The target was the carrier domain of the reducing polyketide synthase FUB1 from Gibberella moniliformis.

Target sequence: EVYEIVLQQLLEGVSKIIKADVEDMDSRKSLPALGIDSLVAIEIRTWLLKEFQADLSVFDIVSNDPLTGFAKKVMAKS

Starting nanobody, numbered sequentially rather than by an antibody scheme: QVQLVESGGGLVQAGGSLRLSCAASGFTISDKTNHWYRQAPGKEREWVAAIIGSEGSTHYADSVKGRFTISRDNAKNTVYLQMNSLKPEDTAVYYCNVFEVASSGKIRNYWGQGTQVTVSA

All structures and binding outcomes described here were predicted by computation, and none was measured experimentally.

## Step 1: Position 104

The nanobody first received threonine in place of Ser104, a CDR3 residue with a backbone hydrogen bond to target Arg28. The variant performed on a par with the starting design in silico, which remained the current lead. The bond persisted, and the added methyl group apparently contributed little.

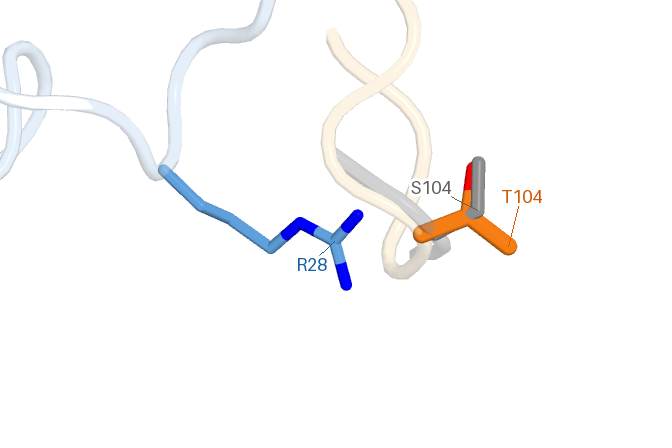
Threonine (orange) in place of Ser104 (gray), with target Arg28 (blue). In every panel, a dashed line is a polar contact in that particular model; only those that persist from model to model count as bonds in the text.

## Step 2: Position 50

Phenylalanine was tried in place of Ala50, which lay in CDR2 against target Ile5. This design underperformed severely in silico. No reliable binding geometry emerged, perhaps because the ring was too large for the space beside target Ile5.

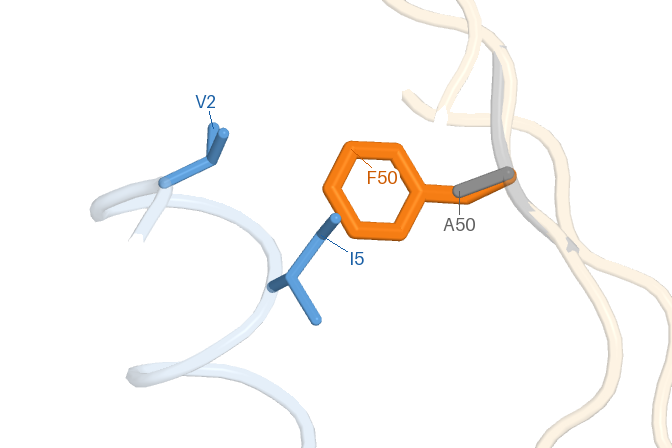
Phenylalanine in place of Ala50, overlaid on the earlier pose, with target Val2 and Ile5.

## Step 3: Positions 58 and 101

Isoleucine in place of Thr58 (CDR2) accompanied asparagine in place of Val101 (CDR3). The threonine had no lasting target contact, and the valine only grazed target Leu7 and Ser27. The pair outperformed the starting design in silico and became the current lead. Asn101 rested against target Leu7 and hydrogen-bonded to target Ser27, while Ile58 remained unengaged. The new bond was a plausible cause, although neither replacement was tested alone.

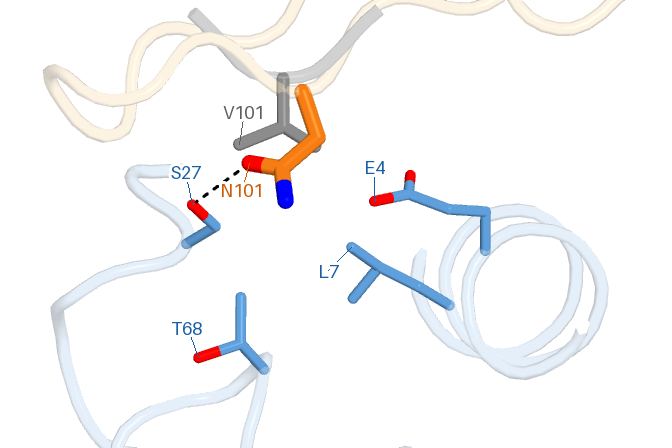
Asparagine in place of Val101, with target Glu4, Leu7, Ser27 and Thr68.

## Step 4: Positions 33 and 105

Histidine was introduced in place of Thr33 (CDR1), which brushed target Glu4, and asparagine in place of Gly105 (CDR3), whose backbone hydrogen-bonded to that of target Ser27. In silico, the result underperformed by a wide margin. The complex could not be modelled with confidence; possibly the backbone pairing required a conformation that favors glycine.

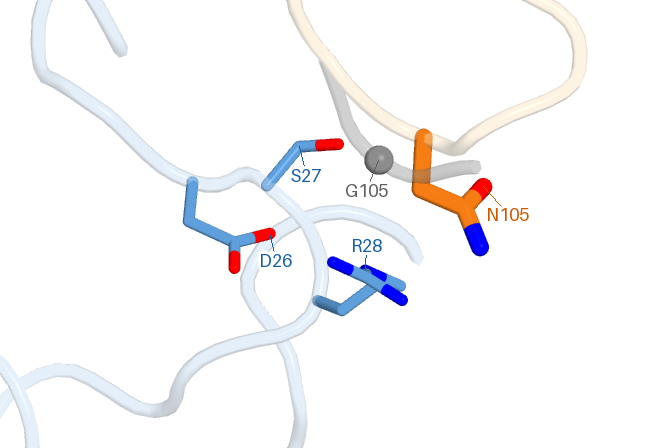
Asparagine in place of Gly105, with target Asp26, Ser27 and Arg28.

## Step 5: Positions 35 and 105

This step combined glutamate in place of His35, a CDR1 residue touching target Ile5, with glutamine in place of Gly105, the backbone partner of target Ser27. It greatly underperformed the current lead in silico, leaving the nanobody's placement uncertain. Either a charge beside a hydrophobic residue or the loss of glycine could have been responsible.

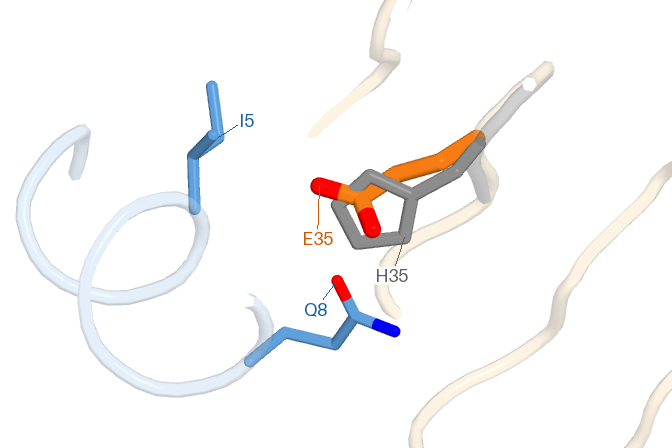
Glutamate in place of His35, overlaid on the earlier pose, with target Ile5 and Gln8.

## Step 6: Positions 59 and 99

Tyrosine stood in place of His59 (CDR2), which contacted target Val2 and Ile5, and asparagine in place of Phe99 (CDR3), which covered target Leu7, Gln8 and Leu11. The variant underperformed heavily in silico and gave no dependable complex. A small amide probably covered the leucines poorly, though the tyrosine may also have mattered.

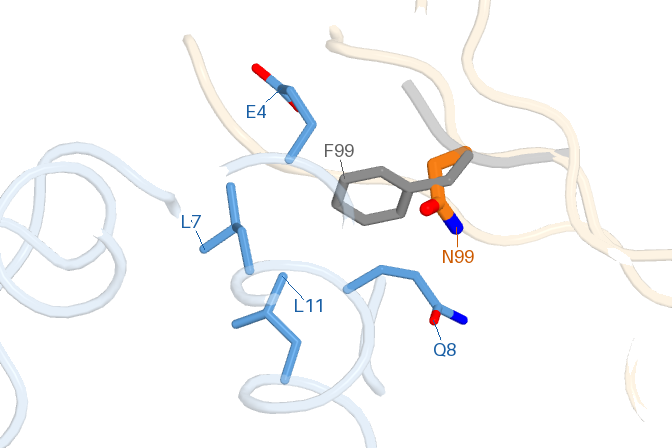
Asparagine in place of Phe99, overlaid on the earlier pose, with target Glu4, Leu7, Gln8 and Leu11.

## Step 7: Position 109

Valine was tested in place of Asn109 in CDR3. The asparagine hydrogen-bonded to target Gln8 and Glu12, touched target Val22 and made a backbone hydrogen bond to target Glu23. The replacement underperformed in silico. Valine kept the latter contacts but lacked the amide's bonds, and binder Tyr37 parted from target Gln8. A new bond from binder His35 to that glutamine apparently did not compensate.

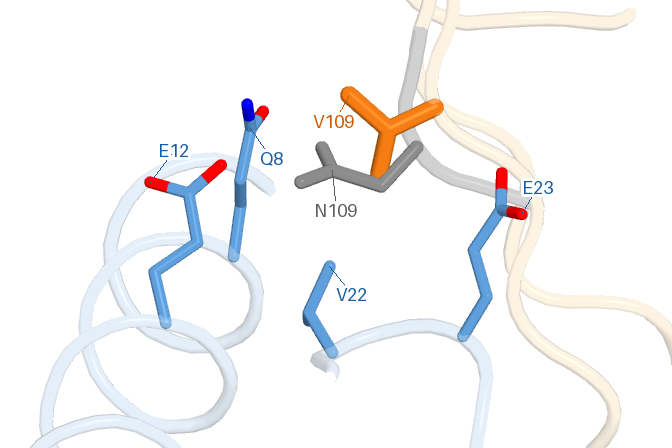
Valine in place of Asn109, with target Gln8, Glu12, Val22 and Glu23.

## Step 8: Positions 33 and 97

Lysine in place of Thr33 was paired with glutamine in place of Asn97 (CDR3); the original residues scarcely reached target Glu4 and Gln8, respectively. Together they underperformed sharply in silico. Yet Lys33 formed a salt bridge with target Glu4, and Gln97 hydrogen-bonded to target Gln8 and Glu12. The longer side chains may have disturbed their neighbors, since binder His35 lost target Ile5 and binder Tyr37 lost target Gln8.

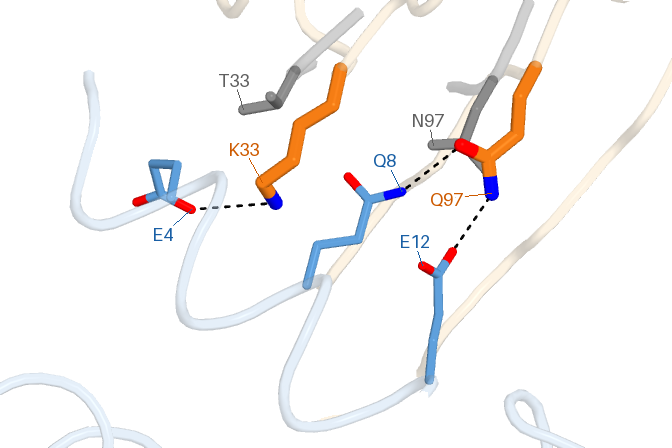
Lysine in place of Thr33 and glutamine in place of Asn97, with target Glu4, Gln8 and Glu12.

## Step 9: Position 109

Methionine was then put in place of Asn109, the hydrogen-bonding partner of target Gln8 and Glu12. The design underperformed by a large margin in silico. Methionine lay against both residues without bonding to them, and binder Trp111 lost its bond to target Glu12. Covering a carboxylate while removing its polar partners was probably costly.

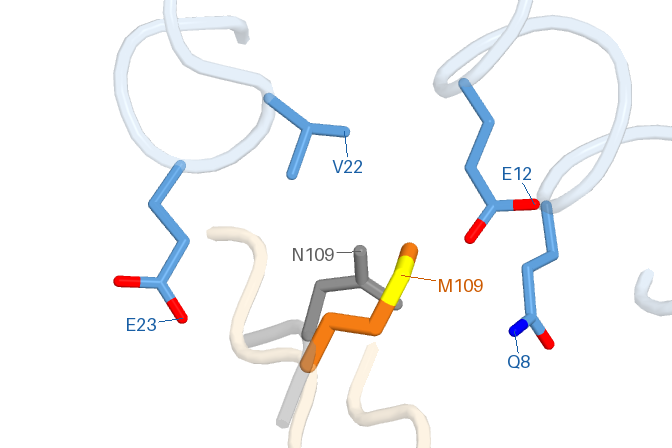
Methionine in place of Asn109, with target Gln8, Glu12, Val22 and Glu23.

## Step 10: Positions 35 and 109

Alanine in place of His35, which touched target Ile5, was combined with valine in place of Asn109, which bonded to target Gln8 and Glu12. This variant outperformed the current lead in silico, and both replacements were carried forward. Ala35 hardly reached target Ile5, and Val109 behaved as before. Binder Asn97 regained a hydrogen bond to target Gln8, while binder Thr33 and Trp47 settled against target Glu4 and Val2, respectively. Because valine alone had underperformed, alanine made the difference in this background, perhaps by letting the surrounding surfaces fit more closely.

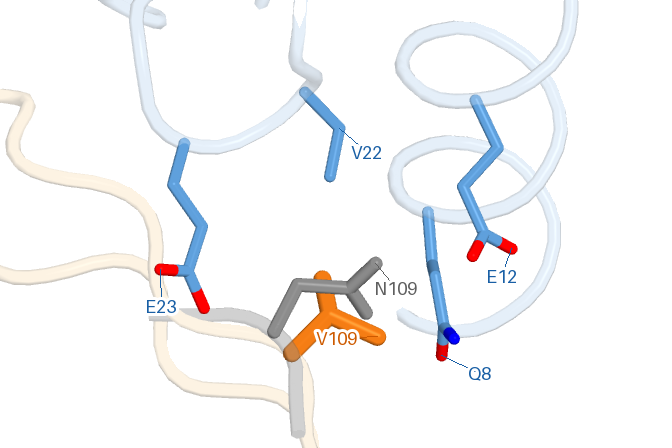
Valine in place of Asn109, with target Gln8, Glu12, Val22 and Glu23.

## Step 11: Positions 52 and 108

The next design carried methionine in place of Ile52 (CDR2), which contacted target Val2 and Glu4, and proline in place of Arg108 (CDR3), which lay against target Glu23. It underperformed severely in silico, with no well-defined binding mode. Proline may have distorted the loop, but its effect could not be separated from that of methionine.

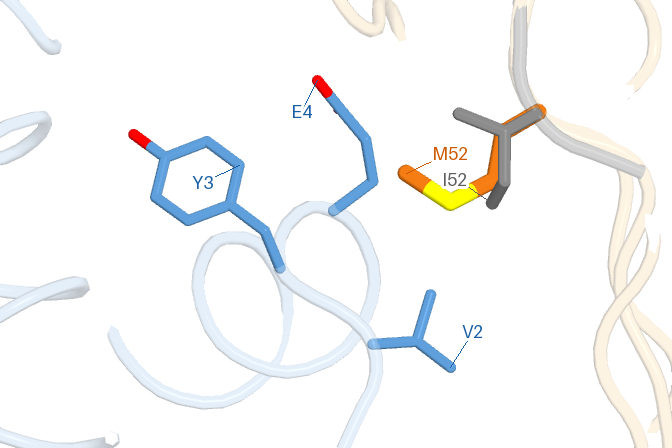
Methionine in place of Ile52, overlaid on the earlier pose, with target Val2, Tyr3 and Glu4.

## Step 12: Position 33

Valine was introduced in place of Thr33, which by then rested against target Glu4. The design outperformed its predecessor in silico and became the current lead. Valine kept that contact, and binder Ile52 lost touch with target Val2, so the contacts did not explain the gain. A methyl group may simply have been easier to bury than a hydroxyl.

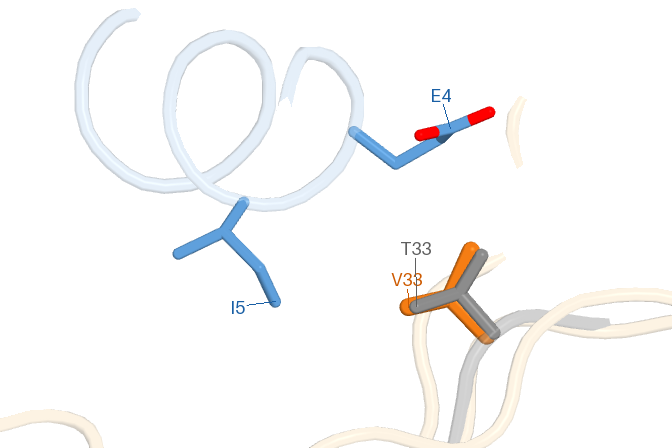
Valine in place of Thr33, with target Glu4 and Ile5.

## Step 13: Positions 33 and 101

Lysine in place of Val33, beside target Glu4, came with serine in place of Asn101, which engaged target Leu7 and Ser27. In silico, the combination underperformed. Lys33 reached target Glu4, Ile5 and Gln8, while Ser101 kept the bond to target Ser27 but lost the leucine. That loss, or the broken salt bridge between binder Arg108 and target Glu23, may have outweighed the additions.

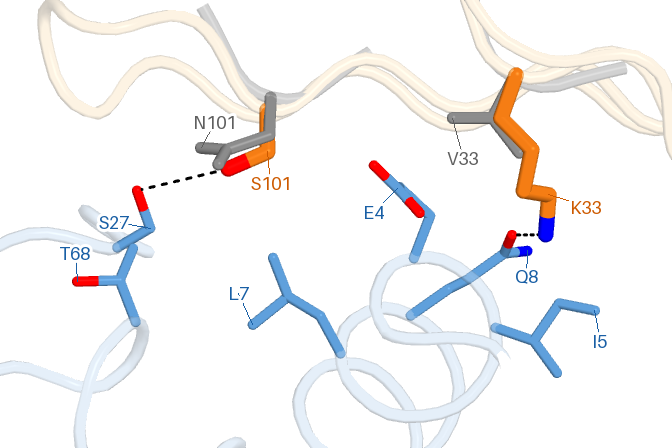
Lysine in place of Val33 and serine in place of Asn101, with target Glu4, Ile5, Leu7, Gln8 and Ser27.

## Step 14: Positions 99 and 105

Histidine was tried in place of Phe99, which covered target Leu7, Gln8 and Leu11, with tyrosine in place of Gly105, which paired with target Ser27. The variant greatly underperformed in silico and could not be placed reliably. A more polar ring over the leucines and added bulk in the loop were both plausible causes.

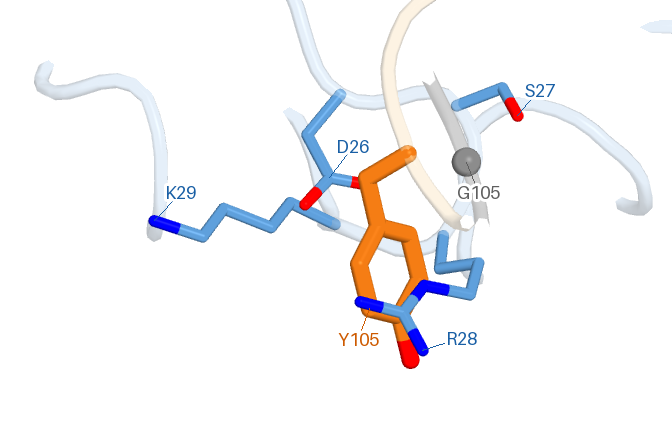
Tyrosine in place of Gly105, overlaid on the earlier pose, with target Asp26, Ser27, Arg28 and Lys29.

## Step 15: Positions 33 and 109

Asparagine stood in place of both Val33 and Val109, whose side chains touched target Glu4 and Val22, respectively. This design underperformed the current lead in silico. Asn33 kept its predecessor's contact and Asn109 recovered the bonds to target Gln8 and Glu12, but binder Ile107 and Arg108 parted from target Val22 and Glu23. The polar gains seemingly did not repay the loosened hold on that target loop.

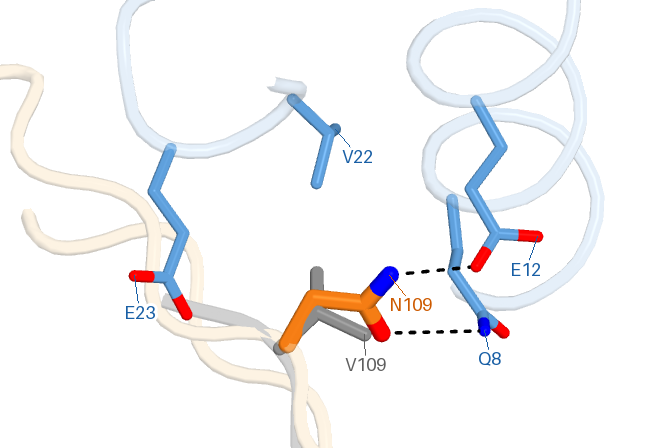
Asparagine in place of Val109, with target Gln8, Glu12, Val22 and Glu23.

## Step 16: Positions 101 and 108

Glutamate in place of Asn101, which engaged target Leu7 and Ser27, accompanied tyrosine in place of Arg108, the salt-bridge partner of target Glu23. The pair underperformed heavily in silico. Glu101 still bonded to the serine but left the leucine, and Tyr108 only skimmed target Glu23. Both replacements made the binder more negative, which probably suited this acidic site poorly.

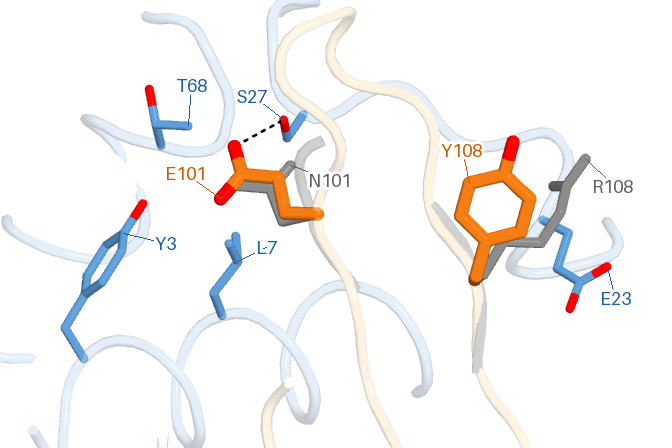
Glutamate in place of Asn101 and tyrosine in place of Arg108, with target Leu7, Glu23 and Ser27.

## Step 17: Positions 99 and 101

Leucine in place of Phe99 was combined with glutamate in place of Asn101; both original residues touched target Leu7. The result underperformed by a wide margin in silico, and no trustworthy arrangement was found. Reduced hydrophobic coverage, the added negative charge or both may have been at fault.

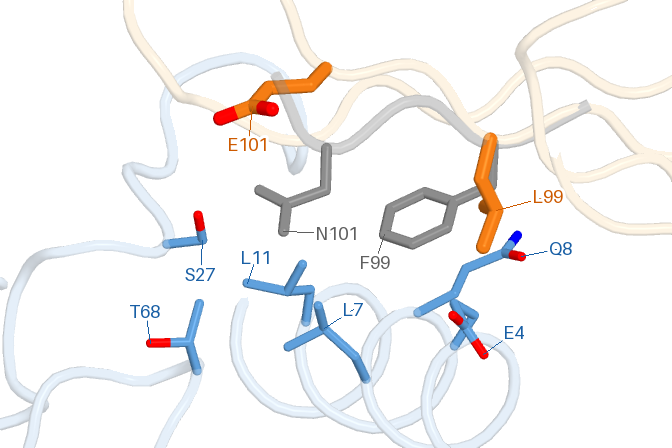
Leucine in place of Phe99 and glutamate in place of Asn101, overlaid on the earlier pose, with target Glu4, Leu7, Gln8, Leu11 and Ser27.

## Step 18: Position 107

Leucine was tested in place of Ile107, a CDR3 residue nestled against target Leu11 and Val22. The variant underperformed severely in silico. Leucine kept those contacts and also reached target Met25, Asp26 and Ser27, but binder Val109 lost target Val22 and its backbone bond to target Glu23. The altered branching probably shifted the adjoining part of CDR3.

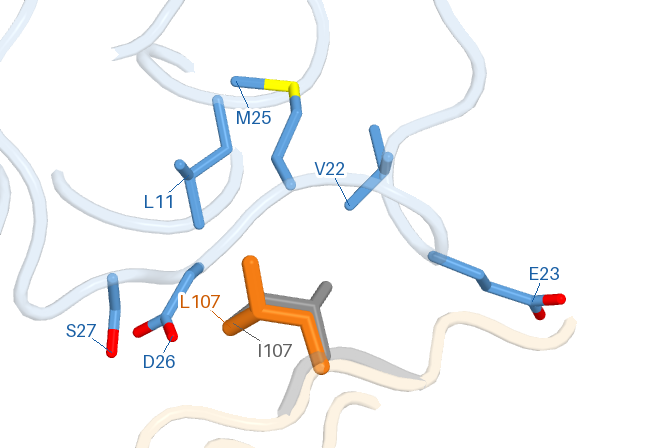
Leucine in place of Ile107, with target Leu11, Val22, Glu23, Met25, Asp26 and Ser27.

## Step 19: Positions 97 and 108

Methionine was put in place of Asn97, which hydrogen-bonded to target Gln8, and tyrosine in place of Arg108, which paired with target Glu23. In silico, this design greatly underperformed the current lead. Its binding geometry was uncertain, but neither new side chain would be expected to reproduce the original polar interaction.

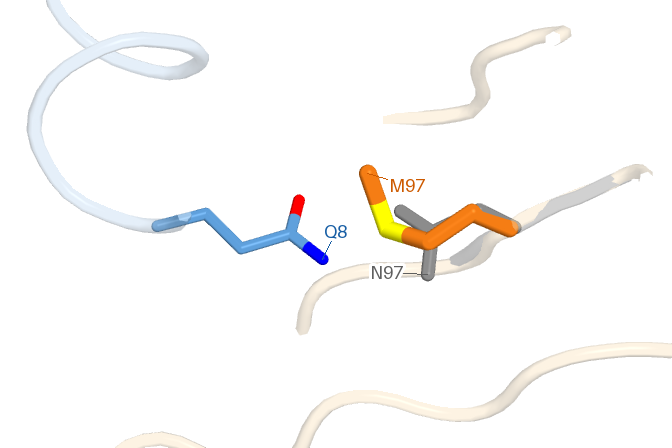
Methionine in place of Asn97, overlaid on the earlier pose, with target Gln8.

## The resulting design and the target's preferences

The lead from step 12 was the best overall and far outperformed the starting nanobody in silico. It carried Val33, Ala35, Ile58, Asn101 and Val109.

Final sequence: QVQLVESGGGLVQAGGSLRLSCAASGFTISDKVNAWYRQAPGKEREWVAAIIGSEGSIHYADSVKGRFTISRDNAKNTVYLQMNSLKPEDTAVYYCNVFENASSGKIRVYWGQGTQVTVSA

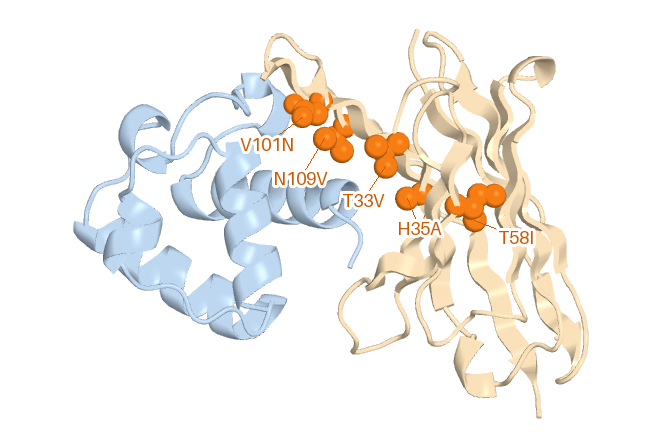
The final complex, with the target pale blue, the binder pale orange and side chains that differ from the start as orange spheres.

The predictions favored an interface carried mainly by CDR3. Binder Phe99 and Ile107 covered the hydrophobic patch of target Leu7, Leu11 and Val22. Around them, the short amides of Asn97 and Asn101 bonded to target Gln8 and Ser27, Gly105 paired with the target backbone, and positively charged Arg108 met target Glu23. Binder Trp47, Ile52 and His59 covered the target's N-terminal end, and Trp111 bonded to target Glu12. Compact nonpolar residues were preferred at binder positions 33 and 35, with valine at 109 favored only alongside Ala35.

The predictions disfavored a bulky ring at binder position 50, leucine at 107 and methionine at 109. Designs that gave up Phe99, Asn101, Gly105 or Arg108, or placed lysine at 33, also fared poorly, although always with a second replacement present. Overall, the models favored side chains that preserved the fit of their neighbors over those that added contacts at its expense.